Mutating a minibinder against an extradiol dioxygenase

The target is an extradiol dioxygenase from Actinomycetota: MPLGHIGVNVSDLGVSYKYYSDLMDCLGYEIFLTADDQFAIKPAGNKIGTYIFFYPSEKGYEPESAGLQHMAFMLPDRDKVEEAVTIANELGSEIVHLPREWPEYPPPYYAAFWRDPDGIMLEAVCHK

The starting binder is a 78-residue miniprotein: MIKISKEDLEELKELLERAVKGRPSRLRRILRRMVEKSVRAGEISKQSLDLFRYLIEKFSKDDPELQRRAENLFKKAL

Co-folded model of the target and the binder:
């Protein structure tokens, strides 16, 4: 049973909308709601998963403070992890970790990490 | 931004394309778009160069000539 949804505050809704619009397909997500004061993404193809809603906020996100440390998107193969981080790089994201195996986690674990426009850490992970 | 000769950027493009030739078409298209932008500009970000180097090294393991050319390029350009 997945988590139903999460709400994420962003400092500039338009900037985040463009960023996630260009990124979400490689993460297996699609936009399903666009409004003046929010947008939202959901798993593509009616797959079960967590919905993510984005709202504007005047206060910025503070990486490494108490709060959301990262969000991880499970991808079906290692090529998809490489695609995701490559698109993230093209979009101007700060890459935190290039793709690699992570021996400290239950194997197989192949993942890359980067930051969105607010510095929220995103992970693409393949468990194959 | 790192300034690199257009000749070395063209070599980078050729090595990257050779390394990822057997990979999915979406990844190849994105990488081609990115590296062609760098060639036109005559410069490349450190982060992009690190990503391209990683991909070349990962996908060249069975191609010793590609490995040698990549080592020469990165030694010269860095």
């Amino acid at each position: 049973m997945p988590l139903g949804h999460i709400g994420v505050n962003v400092s500039d809704l338009g900037v985040s909308y463009k960023y996630y619009s260009d990124l979400m397909d490689c993460l297996g997500y699609e936009i399903f709601l666009t409004a003046d004061d929010q947008f939202a993404i959901k798993p593509a193809g009616n797959k079960i998963g967590t919905y993510i809603f984005f709202y504007p906020s005047e206060k910025g996100y503070e990486p490494e403070s108490a709060g959301l440390q990262h969000m991880a998107f499970m991808l079906p193969d290692r090529d998809k992890v490489e695609e995701a981080v490559t698109i993230a790089n093209e979009l101007g994201s700060e890459i935190v970790h290039l793709p690699r195996e992570w021996p400290e986690y239950p194997p197989p674990y192949y993942a890359a990490f980067w930051r969105d426009p607010d510095g929220i850490m995103l992970e693409a992970v393949c468990h194959k | 931004m790192i300034k690199i000769s257009k000749e070395d950027l063209e070599e980078l493009k050729e090595l990257l394309e050779r390394a990822v030739k057997g990979r999915p078409s979406r990844l190849r298209r994105i990488l081609r778009r990115m590296v062609e932008k760098s060639v036109r500009a005559g410069e490349i970000s450190k982060q992009s160069l690190d990503l391209f180097r990683y991909l070349i090294e990962k996908f060249s393991k069975d191609d010793p000539e590609l490995q040698r050319r990549a080592e020469n390029l990165f030694k010269k350009a860095l």

All structures and changes in binding described here come from computation, not from measurement.

Problem: What does M34K, in the binder's second helix, do to the starting design?

Solution: It is predicted to be severely damaging. M34 rests against the target's N89 and E90, whereas lysine hardly reaches either. A positive charge might seem suited to E90, but no salt bridge forms there, and a new one between binder R26 and target E83 does not compensate. The lost packing probably explains the drop. The starting design remains the working design.

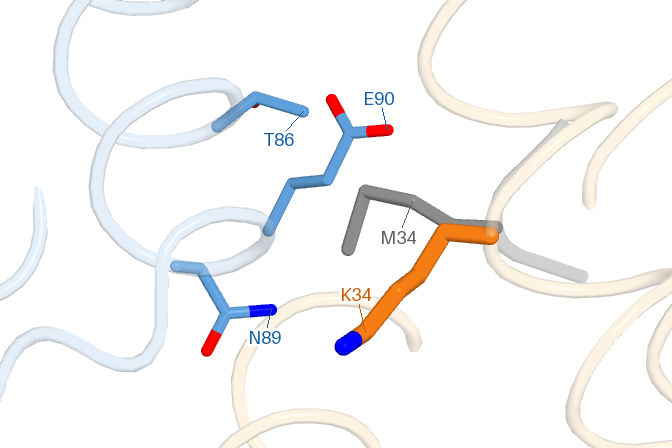
M34K near target T86, N89 and E90, with the old side chain in gray, the new one in orange and target residues in blue. The close-ups each come from a single predicted structure, whose polar contacts are dashed; the text goes by what most predictions agree on, which may be fewer bonds.

Problem: How does L27H, earlier in the same helix, compare?

Solution: This candidate scores above the starting design. Histidine keeps leucine's packing against the target's E82, E83 and T86 and adds a hydrogen bond to T86. A ring that can both pack and hydrogen-bond seems better matched to this polar patch than a pure hydrocarbon. L27H enters the working design.

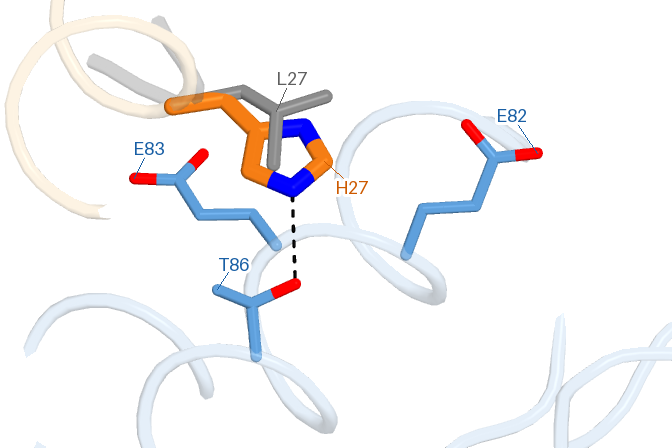
L27H with target E82, E83 and T86.

Problem: What happens with Q47E in the binder's third helix?

Solution: The mutation is predicted to be damaging and is dropped. Q47 hydrogen-bonds to the target's N89 and to the backbone of S93 and I95, while lying against E94 and I95. Glutamate manages only a bond from its own backbone to N89. Although similar in size, it lacks the amide's hydrogen-bond donor and brings negative charge near E94, which may be why it disengages.

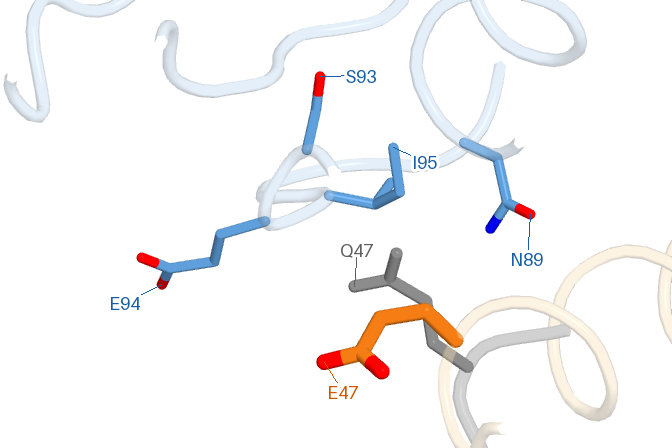
Q47E with target N89, S93, E94 and I95.

Problem: What is the effect of L31F in the second helix?

Solution: It scores far below the working design, so leucine stays. Either side chain packs against the target's T86, but with phenylalanine present, binder H27 loses its packing and hydrogen bond there and makes new contacts with target D79 and E83. The bulkier ring appears to unsettle its neighbor's fit.

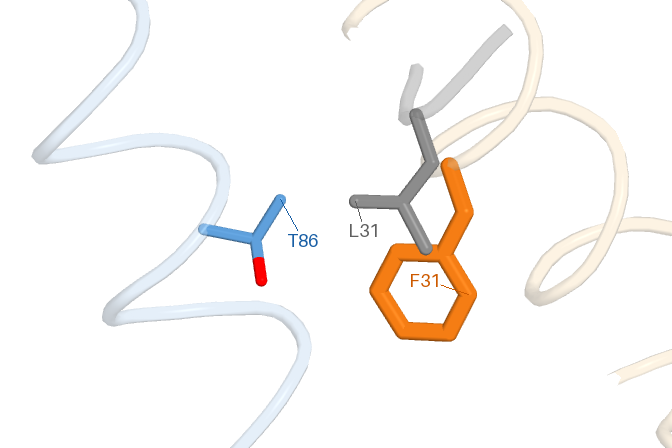
L31F beside target T86.

Problem: How does the binder respond to K58N in its third helix?

Solution: Predicted binding weakens, and the candidate is set aside. K58 forms a salt bridge with the target's E82 and a hydrogen bond with Y110. Asparagine, shorter and uncharged, only grazes them. The position seems to need lysine's reach, and perhaps its charge.

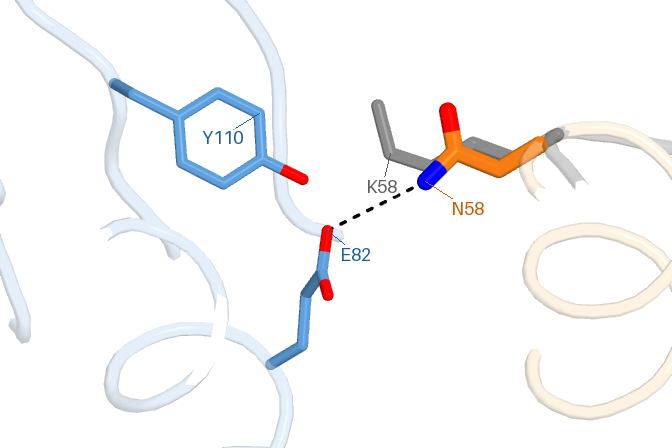
K58N with target E82 and Y110.

Problem: What follows from L51E, midway along the third helix?

Solution: The candidate scores far below the working design and is discarded. L51 nestles against the target's T86, N89 and L98. With glutamate, the complex cannot be modelled with confidence, so its new contacts are unknown. A likely cause is the cost of burying a charge where a hydrophobic side chain sat.

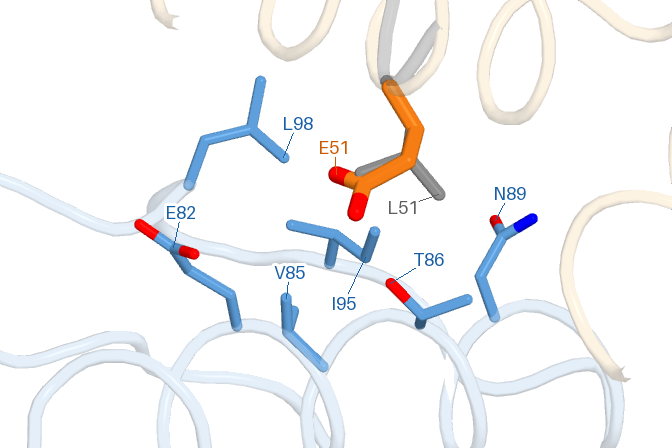
L51E laid onto the earlier design's pose, among target E82, V85, T86, N89, I95 and L98.

Problem: How does Y54H, about a turn further along, fare?

Solution: It is predicted to be advantageous. Y54 packs against the target's L98 and P99 and hydrogen-bonds to Y110 and the P99 backbone. Histidine gives up those bonds but stays against P99, and it both packs on E82 and hydrogen-bonds to it.

Elsewhere, binder I30 meets target E90 and binder L55 meets E82, while the binder's P24, L51 and F59 lose touch with D79, T86 and E82, respectively. The gain may reflect this resettling as well as the new bond. The working design now carries L27H+Y54H.

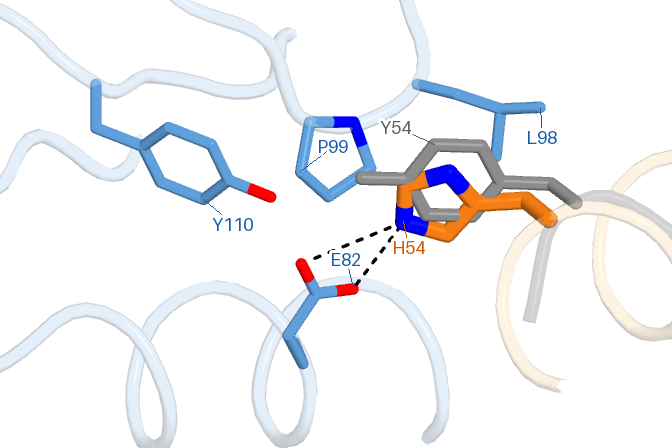
Y54H with target E82, L98, P99 and Y110.

Problem: What does L51E do now that the binder has H54?

Solution: Again it is predicted to be severely damaging. Leucine here touches only the target's N89 and L98, yet replacing it still leaves no dependable model of the complex. The repeat supports the inference that this spot needs a nonpolar side chain, and L51 is retained.

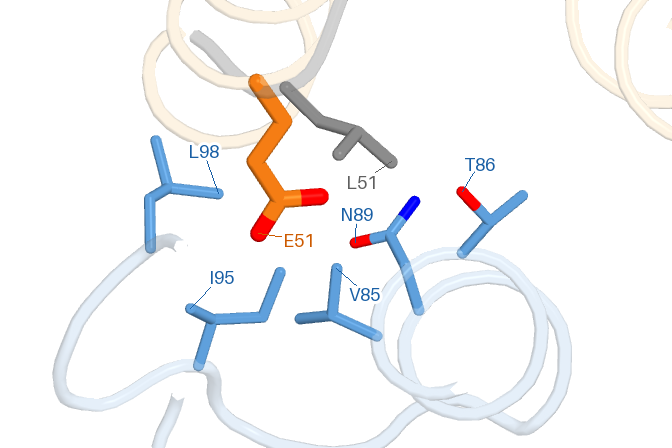
L51E superimposed on the earlier design's pose, among target V85, T86, N89, I95 and L98.

Problem: What about Q47N, a shorter amide in the third helix?

Solution: It scores below the working design and is not kept. Like glutamate, asparagine bonds to the target's N89 only through its own backbone and loses the loop from S93 to I95. Other contacts shuffle, including loss of the salt bridge between binder K58 and target E82. Together, the two substitutions suggest that glutamine's length and its amide both matter.

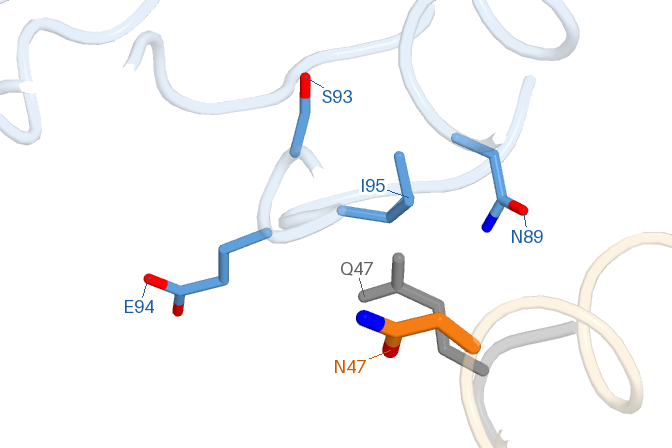
Q47N with target N89, S93, E94 and I95.

Problem: What does adding a hydroxyl through F59Y, in the third helix, change?

Solution: The mutation is predicted to be tolerated, with no real gain. F59 merely brushes the target's D79, whereas tyrosine packs against E82 and hydrogen-bonds to it. However, binder H54 loses those same interactions with E82, and binder R26 comes close to the like-charged target K80. Gains and losses plausibly cancel, and F59 stays.

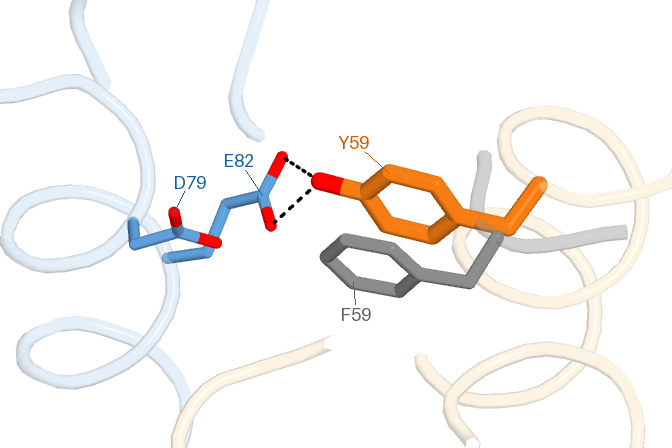
F59Y with target D79 and E82.

Problem: Does D50E, also in the third helix, make a difference?

Solution: This candidate scores level with the working design. Aspartate and glutamate each only skim the target's L98, so the extra methylene preserves the charge and finds no new partner. The mutation is not carried forward.

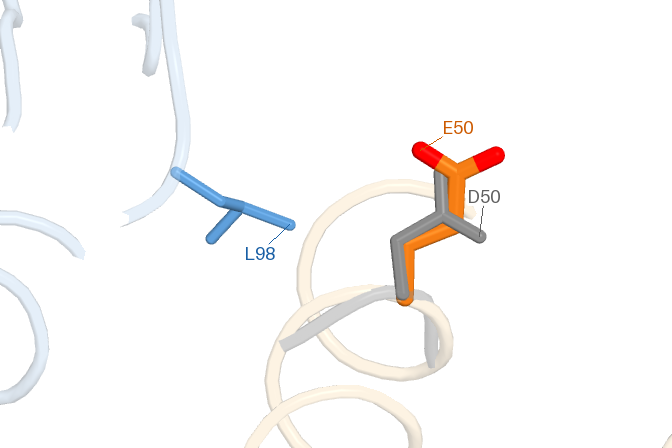
D50E near target L98.

Problem: What comes of P24S, in the loop before the binder's second helix?

Solution: It scores above the working design. Proline has no consistent contact with the target at this stage, and serine only just touches E83. Binder F59 regains its packing against target E82, while binder K58 loses its salt bridge to that residue. These contacts do not clearly explain the gain, though removing proline's rigid ring may let the loop settle differently. The working design becomes P24S+L27H+Y54H.

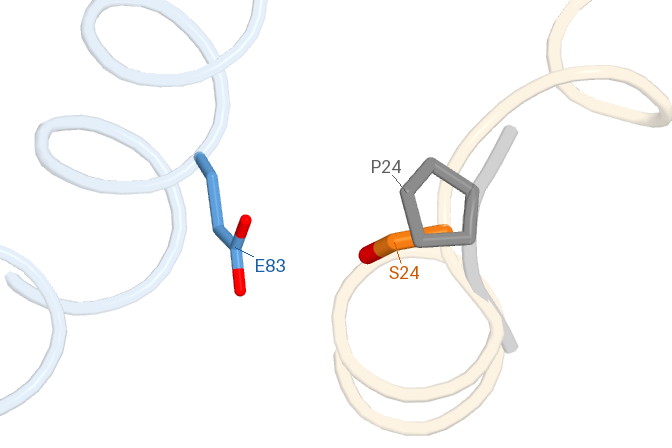
P24S near target E83.

Problem: How does M34K behave in this updated binder?

Solution: It is predicted to be damaging and is left out. As before, methionine's snug contact with the target's N89 and E90 gives way to a glancing one from lysine. In both backgrounds, an uncharged side chain that packs seems more useful than a charge that stays unpaired.

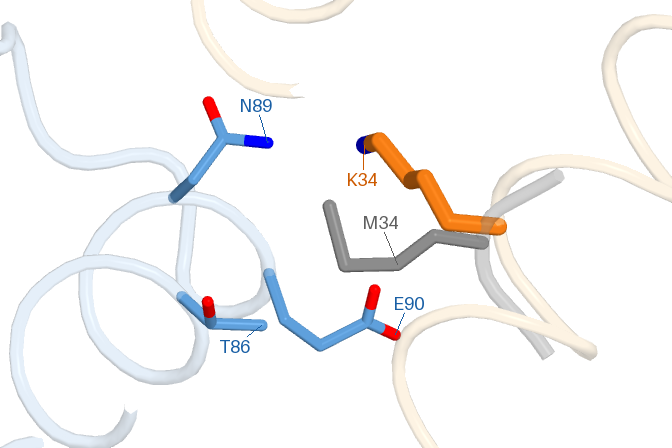
M34K with target T86, N89 and E90.

Problem: What happens when the binder's loop serine is replaced through S24H?

Solution: The candidate falls below the working design, so serine remains. Histidine loses the faint contact with the target's E83 and establishes no lasting one of its own. So little changes at the interface that the cause is uncertain, but serine's advantage over both proline and histidine suggests that the loop prefers a small, flexible residue.

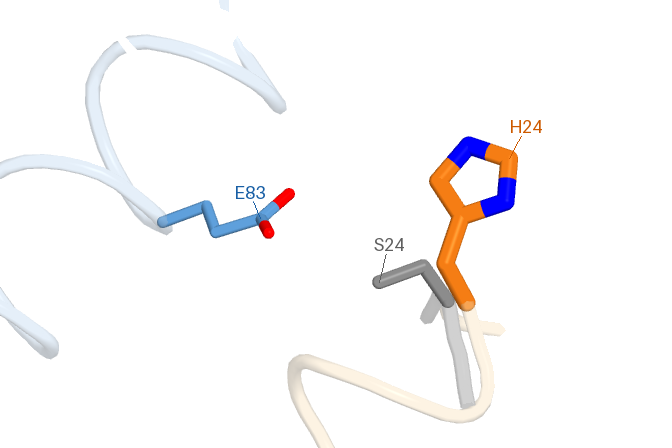
S24H near target E83.

Problem: What is the effect of E43S, in the loop before the binder's third helix?

Solution: It is predicted to be neutral. Neither glutamate nor serine makes sustained contact with the target. Removing a negative charge from the binder apparently does little this far from the target's acidic surface, and the working design keeps E43.

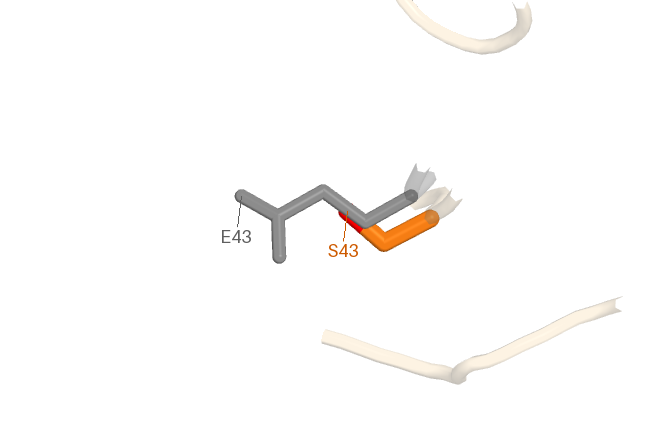
E43S, with no target residue close enough to be drawn.

Problem: How does F59Y fare with S24 in place?

Solution: This time it scores below the working design and is rejected. F59 now packs against the target's E82, whereas tyrosine sits only loosely by D79 and E82. Binder H54 also stops packing on E82, although binder K58 recovers its salt bridge. In both backgrounds tyrosine disturbs H54, and here it offers no firm contact in exchange, which may explain the different outcome.

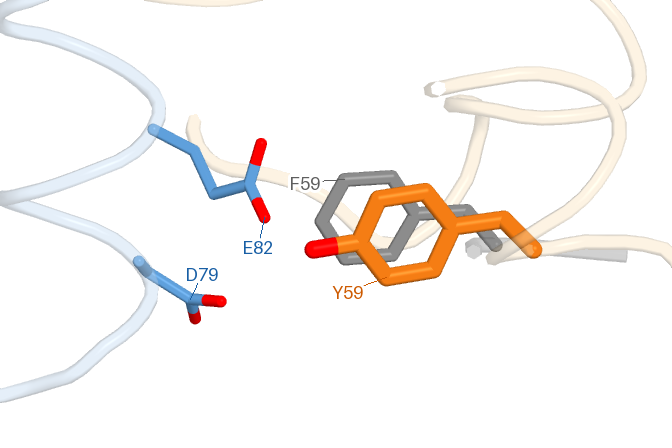
F59Y beside target D79 and E82.

Problem: What does S25E, at the start of the binder's second helix, do?

Solution: The predictions find it tolerated, scoring about the same as the working design. Neither side chain holds a contact with the target, so the added charge presumably stays in solvent. It is not adopted.

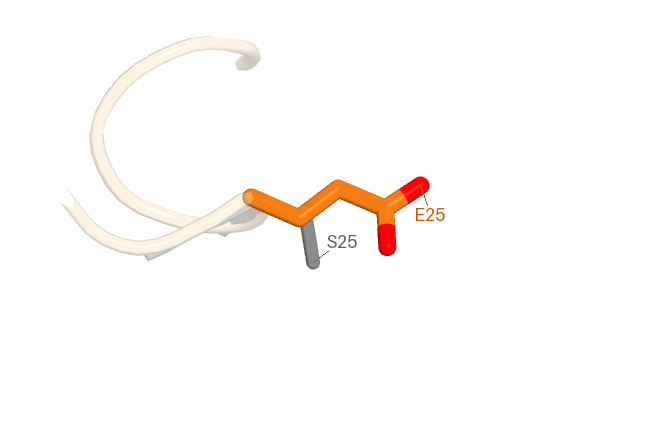
S25E, with no target residue near enough to show.

Problem: What does Q47N do in the binder carrying S24?

Solution: Once more it is predicted to be damaging, and glutamine is kept. Asparagine retains a bond from its backbone to the target's N89 but loses the contacts with S93, E94 and I95. No other contact changes are seen this time, which strengthens the inference that the shorter side chain falls short of the target loop.

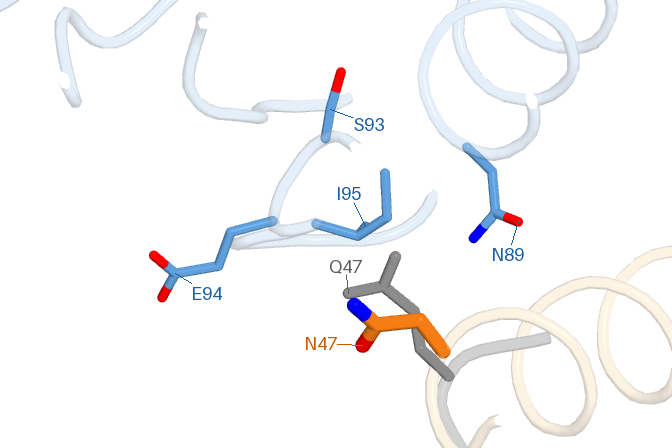
Q47N beside target N89, S93, E94 and I95.

The best design overall carries P24S+L27H+Y54H. It scores far above the starting design, and its interface is modelled with confidence.

Its sequence is: MIKISKEDLEELKELLERAVKGRSSRHRRILRRMVEKSVRAGEISKQSLDLFRHLIEKFSKDDPELQRRAENLFKKAL

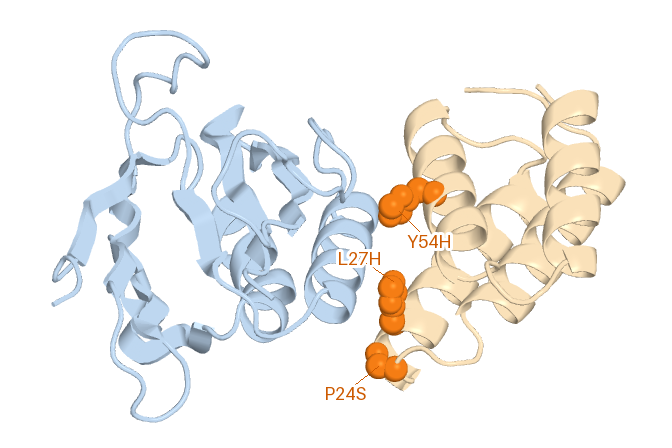
The whole final complex, with the target in pale blue, the binder in pale orange and side chains that differ from the start as orange spheres.

The predictions favor a binder that combines close packing with well-placed hydrogen bonds along the target's acidic helix, from D79 to E90, and the loop beyond it. Histidine suits binder position 27, where it bonds to target T86, and position 54, where it bonds to E82. Position 47 favors glutamine, whose long, neutral amide reaches the target backbone at S93 and I95. Position 58 favors lysine, long enough to meet E82 and Y110.

Nonpolar packing is favored from binder L31 against target T86, M34 against N89 and E90, L51 against N89 and L98, and F59 against E82. Serine is preferred at loop position 24, while positions 25, 43 and 50 are indifferent to the mutations tried. The binder's R23, R26 and R33 form modelled salt bridges with target D79, D25 and E90, and binder I30, S48 and L55 add further contacts, but none of these is tested by mutation.

The predictions most strongly disfavor glutamate at binder position 51, phenylalanine at 31 and lysine at 34, despite the acidic target residue beside the last of these. They also argue against shortening or acidifying Q47, shortening K58, and placing histidine at 24 or tyrosine at 59. A new polar group is favored when it finds a partner without costing its neighbors theirs.